This site on an endonuclease from Methanospirillum poses a mixed chemical problem. Its strands and loops expose aromatic and aliphatic side chains, surrounded by arginines, lysines and glutamates. A binder, here a helical minibinder of 72 residues, has to cover the greasy part without leaving polar groups stranded away from water.

Target sequence: MSTTWQSGRTAEYAAMTSLEKAGYRAEKITGRKRRFDLIGWKENKALFLVIRSNKRLTITHFPHELASLSELIRTGSVPGEIQFWIYRRPGWIRYRIHAGGASVISWSEE

Starting binder: MKEERKEEAKKLYEKIMKKLYEAAGGKIDSSIEFVIFLLIVLFAGGEDEMSLEDVEKQLERIIKRWLKEQKQ

Structure prediction before any mutation:
């Protein structure tokens, strides 16, 4: 399974394109200890994104991370919606994170 | 909760907004203010392990990009 620098950049570029098409401004969050990879915002709406790239995996393959993100929602620690996007090359499987887990969502602005 | 982290966040917000206001000539829209607020609140909550310095660098990068977009 490859997590090369090129694979990560491709997924982030594709995610930023999806955000921009939906009318969001977007920025990469940098730093080794970052919890989120991208932030998207428009008007008073904010999306905090975790971006992963894998042709076969679902969020169930990230159980520790899912639990951690759900905890952030449950405690009100993040000032926006958390989404988890897995780039499948092509296409995405996208999740909204809730206090009790995650649900698959359609990204309507694509 | 981290009272020291909240105080650091408040000081960073004031510093960043002052820099933005000076650079933009007082012409700031709500979009750039919102993203600055979001990142500051995220830092203040302590859930992101980024240092104060890392958050400041991120904000300065965002501001620089925003300023370029305001020029035609």

Every binding outcome below comes from a computed assessment of a modelled structure, and nothing is measured. Target residues are always marked as such; all others are the binder's.

## Design 1: Phe34Arg

Following Phe34Arg, the binder is predicted to bind less tightly. Phe34, on helix 2, lies against target Trp41, Glu43 and Asn44. With arginine, the binder cannot be placed reliably, so lost aromatic packing is only a plausible cause. The start remains the working design.

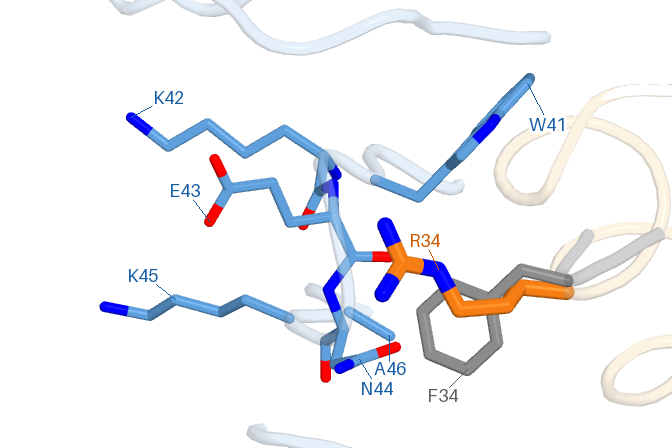
Phe34Arg laid onto the earlier pose, with the old side chain gray, the new one orange and target residues, including Trp41, Glu43 and Asn44, blue. These views use one predicted model apiece and draw its polar contacts as dashes; only those that persist from model to model count as bonds in the text.

## Design 2: Val41Leu and Glu69Asp

Val41Leu with Glu69Asp gives a large loss in predicted affinity and is dropped. Val41 on helix 2 touches target Pro79, and Glu69 on helix 3 forms a salt bridge with target Arg25. Leucine might crowd the proline, or aspartate might reach less well, but the new pose is too uncertain to tell.

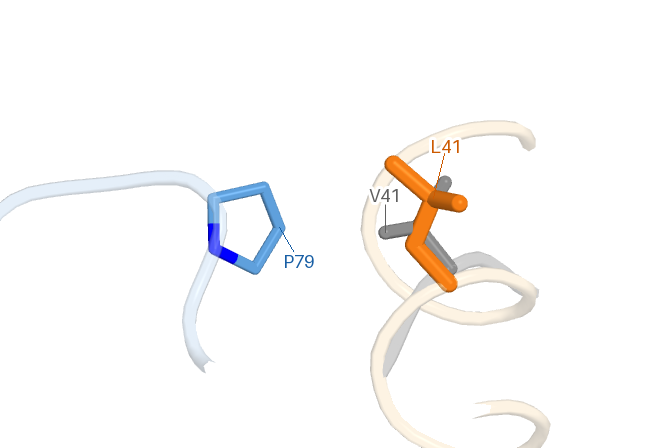
Val41Leu beside target Pro79.

## Design 3: Phe34Asn and Gln58Ala

For Phe34Asn with Gln58Ala, the computed call is unfavorable, and neither is kept. The pair removes the ring lying against target Trp41 and the helix 3 amide that hydrogen-bonds to target Lys28 and Thr30. No dependable pose emerges, and either loss could be responsible.

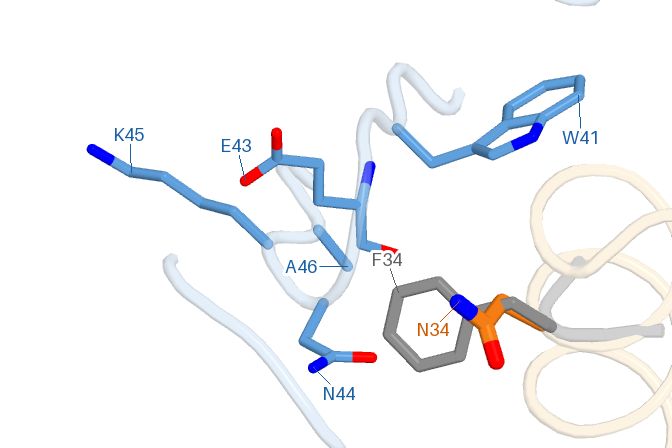
Phe34Asn laid onto the earlier pose, near target Trp41, Glu43 and Asn44.

## Design 4: Arg65Ile

Under Arg65Ile, binding is predicted to be strongly disfavored. Arg65 on helix 3 rests against target Glu27 and pairs with its charge, a pairing isoleucine cannot offer. That likely explains the loss, although the variant's placement is uncertain. Arginine stays.

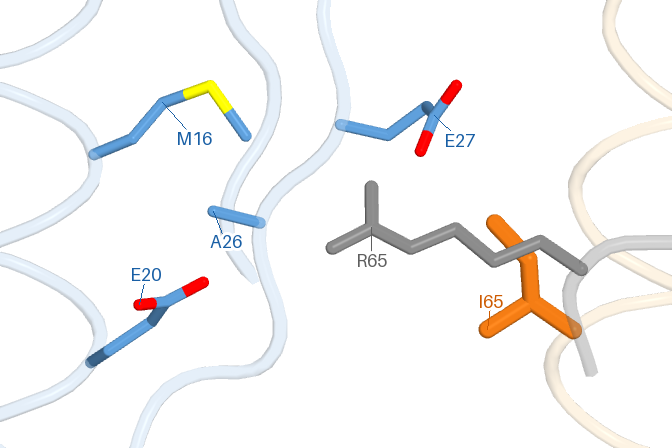
Arg65Ile with target Met16, Glu20, Ala26 and Glu27.

## Design 5: Gln58Asn

Against the working design, Gln58Asn is predicted to bind more strongly. Glutamine hydrogen-bonds to the backbone of target Lys28 and Thr30 and to that threonine's side chain. Asparagine, one methylene shorter, keeps the bond to the target Thr30 backbone and settles against target Ile29. Elsewhere, Leu38 trades target Ile39 for target Phe48, and Phe34 leaves target Glu43.

A snug fit seems to matter more here than having more hydrogen bonds. This becomes the working design.

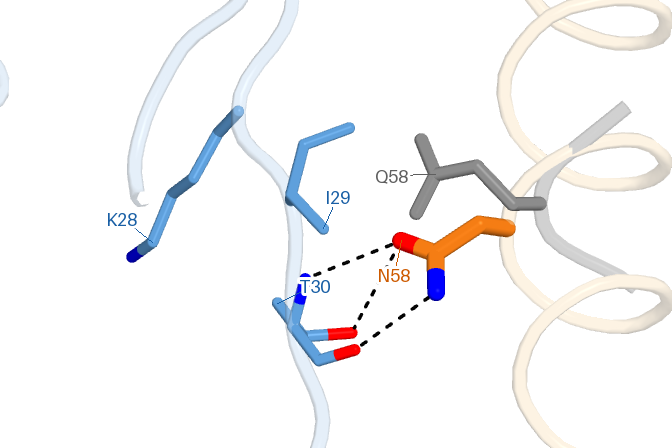
Gln58Asn alongside target Lys28, Ile29 and Thr30.

## Design 6: Asp48Asn

Asp48Asn is predicted to be affinity-reducing and is set aside. Asp48, in the loop between helices 2 and 3, only grazes target Lys33, Arg34 and Arg35. Asparagine makes no lasting contact, and Phe34 loses target Trp41 while Arg65 gains packing against target Glu27. The faint local contacts do not really explain the result.

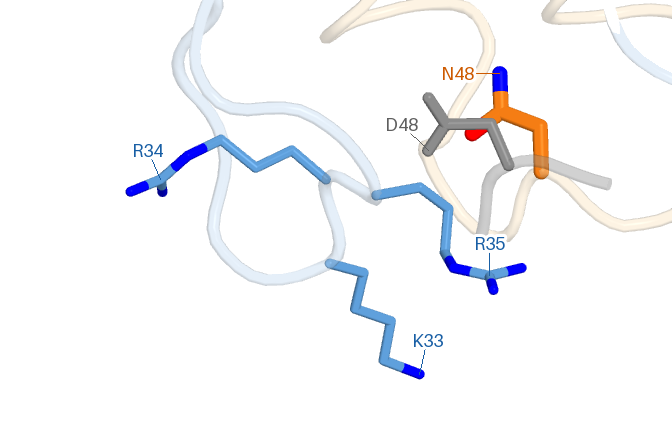
Asp48Asn near target Lys33, Arg34 and Arg35.

## Design 7: Ser31Ile and Glu47Asn

With Ser31Ile and Glu47Asn, the binder is expected to hold the target less tightly. Ser31 on helix 2 hydrogen-bonds to target Trp41 through both backbone and hydroxyl. Loop residue Glu47 bonds through its backbone to target Arg35 and touches target Leu72 and Ser77.

Neither replacement keeps a stable contact, and Phe34 and Leu38 lose target Trp41 and Ala46, respectively. The missing hydroxyl may matter, but the two effects cannot be separated. Both mutations are discarded.

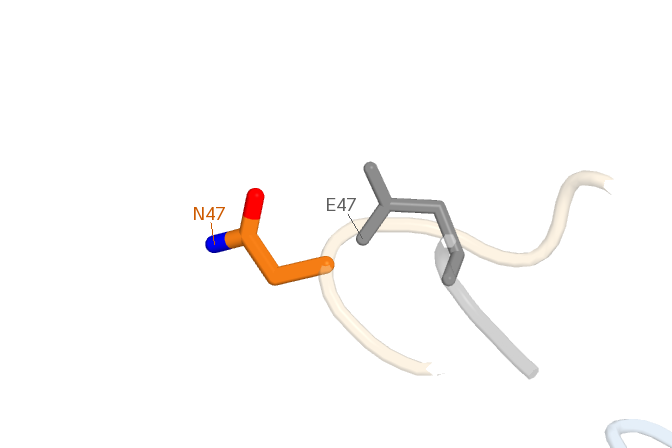
Glu47Asn with the old binder laid onto the new pose and no target residue close enough to draw.

## Design 8: Leu42Met

Leu42Met shows a loss in computed affinity, so leucine stays. Both side chains reach from helix 2 to target Phe36 and Phe48, though in the variant Phe34 loses target Trp41 and Arg65 gains packing against target Glu27. Branched leucine may suit this aromatic patch better because flexible methionine costs more to immobilize.

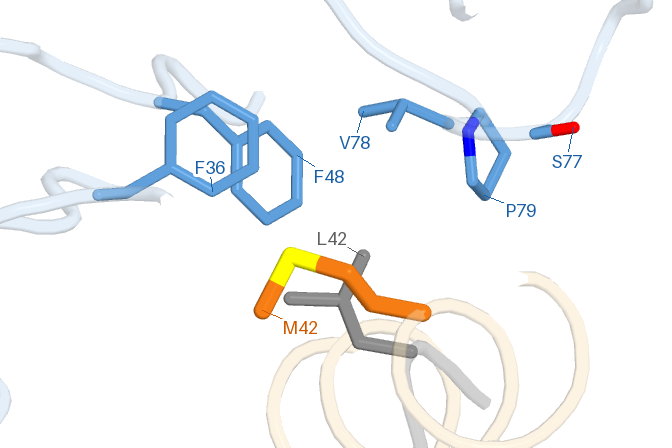
Leu42Met among target Phe36, Phe48, Val78 and Pro79.

## Design 9: Asp48Ser and Met50Leu

The predicted effect of Asp48Ser with Met50Leu is favorable, and both join the working design. Ser48 merely brushes target Arg35. Loop residue 50 keeps target Arg34 but shifts from target Ile29 to target Gly31. Further away, Phe34 gains target Lys45, Arg65 leans on target Glu27, and Leu38 returns from target Phe48 to target Ile39.

The loop may sit better overall, though neither mutation can be credited alone. Evidently a negative charge at position 48 is dispensable in this combination, despite the basic target residues nearby.

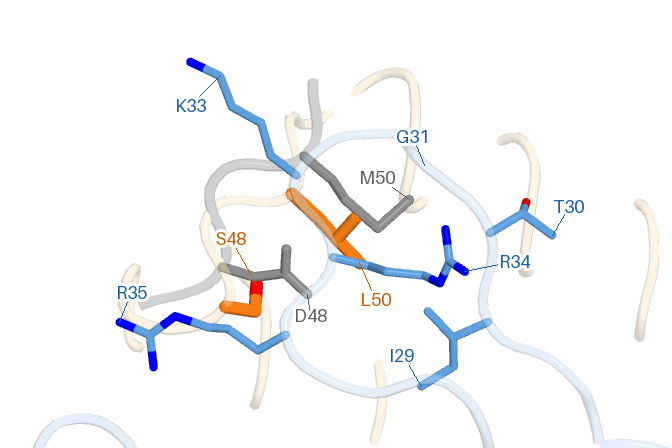
Met50Leu and Asp48Ser with target Ile29, Gly31, Arg34 and Arg35.

## Design 10: Leu38Met and Glu69Asp

With Leu38Met and Glu69Asp, the modelled interaction is heavily disfavored, and neither is retained. On helix 2, Met38 keeps target Ala46 and Pro79 but swaps target Ile39 for target Phe48. Phe34 slips from target Trp41 to target Ala46, and Val41 loses target Pro79.

Asp69 still forms the salt bridge to target Arg25, so disturbed hydrophobic packing is a tempting explanation. However, Glu69Asp also appears in the large loss of design 2 and cannot be cleared.

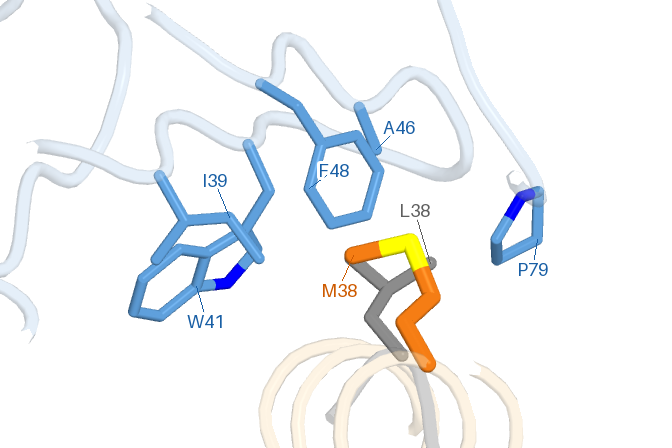
Leu38Met with target Ile39, Trp41, Ala46, Phe48 and Pro79.

## Design 11: Leu39Ala

Compared with the working design, Leu39Ala is predicted to be far weaker and is rejected. Leu39 on helix 2 packs against target Ile39. Trimming it to a methyl group probably leaves a gap in the hydrophobic contact, although there is no trustworthy pose to confirm it.

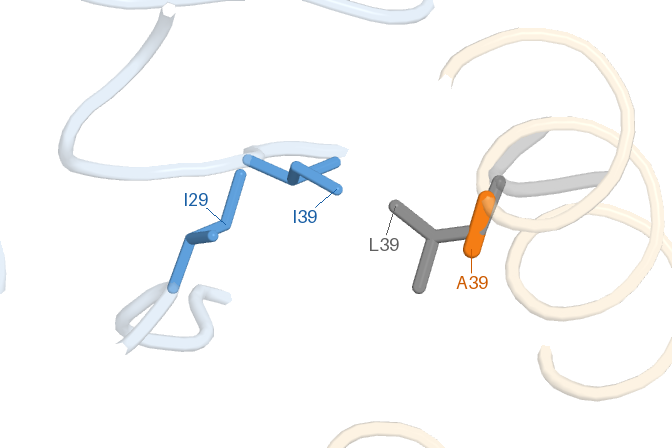
Leu39Ala facing target Ile29 and Ile39.

## Design 12: Phe34Glu and Ser48Gln

Phe34Glu with Ser48Gln is computed to reduce affinity, so neither is kept. Glu34 retains target Trp41 but gives up target Glu43, Asn44 and Lys45, while Gln48 only skims target Arg35 and Phe36. Ser31 and Val35 both lose target Trp41, with Val35 moving to target Arg25 and Glu27, and Leu50 picks up target Lys33. Repulsion between Glu34 and target Glu43 could contribute to this shift.

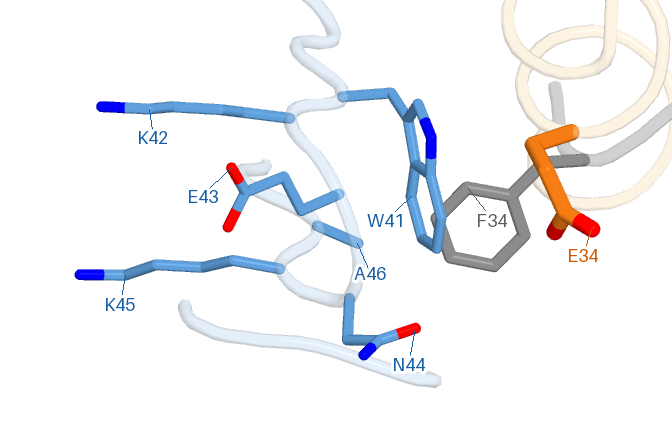
Phe34Glu beside target Trp41, Glu43, Asn44 and Lys45.

## Design 13: Val35Leu and Leu50Phe

After Val35Leu and Leu50Phe, predicted binding is much looser, and the working design stands. Leu35 on helix 2 adds target Glu27 and Ile39 to valine's contact with target Trp41. Phe50 keeps target Arg34 and exchanges target Gly31 for target Ile29.

Arg61 gains a salt bridge to target Glu27, but Leu38 moves from target Ile39 to target Phe48, Phe34 loses target Lys45, and Glu47 loses target Leu72. The added bulk may buy its new contacts by displacing other residues.

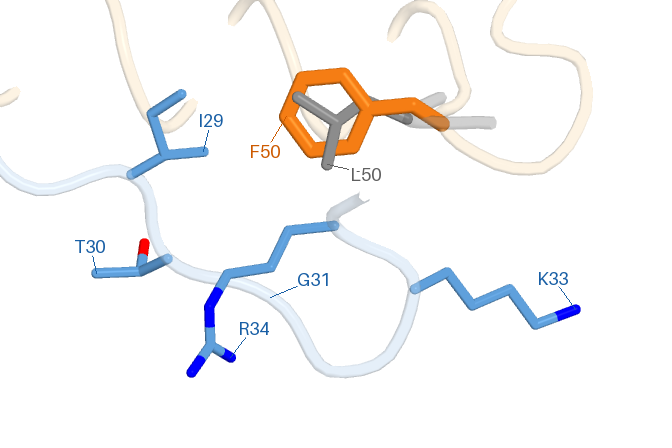
Leu50Phe near target Ile29, Gly31 and Arg34.

## Design 14: Phe34Arg and Glu47Gly

For Phe34Arg with Glu47Gly, the computed call is favorable, making this the working design. The binder's Arg34 still lies against target Trp41, and it replaces the ring's other contacts with a hydrogen bond to the target Lys42 backbone. Gly47 gives up glutamate's contacts for a backbone-to-backbone bond with target Ser77, which the Gly45 backbone now also bonds to. Val35 gains target Ile39, and Leu38 gains target Trp41.

Glycine plausibly lets the loop approach more closely. Phe34Arg alone lowers predicted affinity in design 1, so it either depends on the changed background or is carried by its partner.

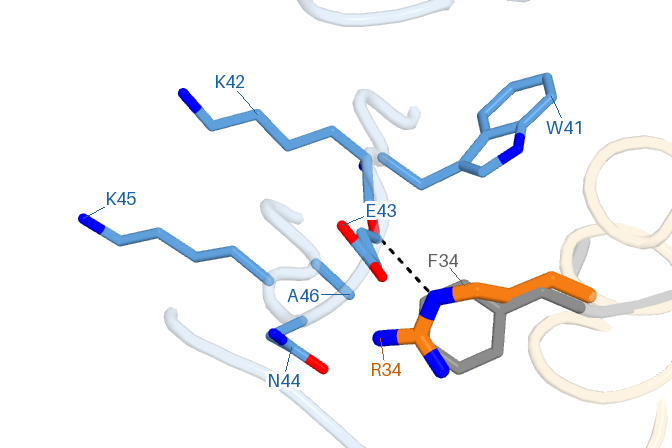
Phe34Arg with target Trp41, Lys42, Glu43 and Asn44.

## Design 15: Val35Pro

Under Val35Pro, predicted binding is essentially unaffected, and valine stays. Proline keeps target Trp41 but loses target Ile39, Ser31 loses its hydrogen bonds to target Arg25 and Trp41, and Leu38 gains target Phe48. Proline is often tolerated near the start of a helix, but the contacts do not explain why these losses cost so little.

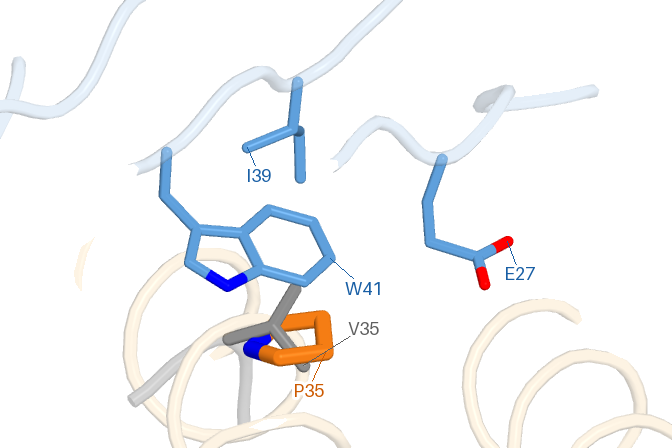
Val35Pro with target Glu27, Ile39 and Trp41.

## Design 16: Asp54Glu

Asp54Glu is predicted to be about equivalent to the working design and is not adopted. Asp54 on helix 3 has no persistent target contact, and glutamate only just reaches target Gly31 and Arg32. Keeping the same charge at the rim presumably changes little.

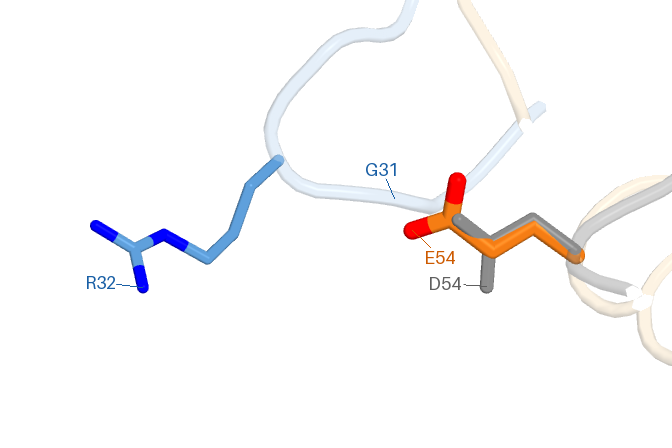
Asp54Glu near target Gly31 and Arg32.

## What the predictions favor

The best overall is design 14, predicted to bind far better than the start. It carries Phe34Arg, Glu47Gly, Asp48Ser, Met50Leu and Gln58Asn.

Final binder: MKEERKEEAKKLYEKIMKKLYEAAGGKIDSSIERVIFLLIVLFAGGGSELSLEDVEKNLERIIKRWLKEQKQ

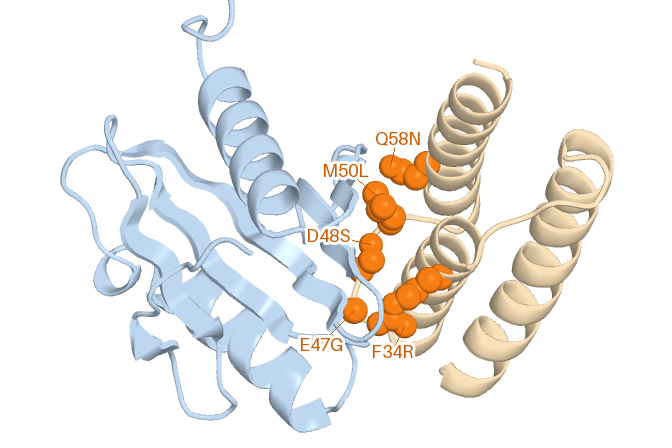
The final complex, with the target pale blue, the binder pale orange and side chains that differ from the start as orange spheres.

The predictions favor an aliphatic face on helix 2, with Val35, Leu38, Leu39, Val41 and Leu42 covering target Phe36, Ile39, Trp41, Phe48 and Pro79. Single mutations support leucine at 39 and 42 most directly, while position 35 tolerates proline. Beside target Trp41, they favor Ser31 and a side chain at 34 that can lie along the ring: phenylalanine, or arginine in the final background.

Around that core, they favor a loop with small residues at 47 and 48 and leucine at 50, although this evidence comes from paired mutations. Helix 3 does best with a short amide at 58 for target Thr30, arginine at 65 for target Glu27 and, less certainly, glutamate at 69 for target Arg25.

They argue against shrinking Leu39 to alanine, putting methionine at 42 or replacing Arg65 with a hydrophobic residue. Methionine at 38, an acid or short amide at 34, and extra bulk at 31, 35, 41 or 50 are also suspect, since each appears in a pair with weaker predicted binding.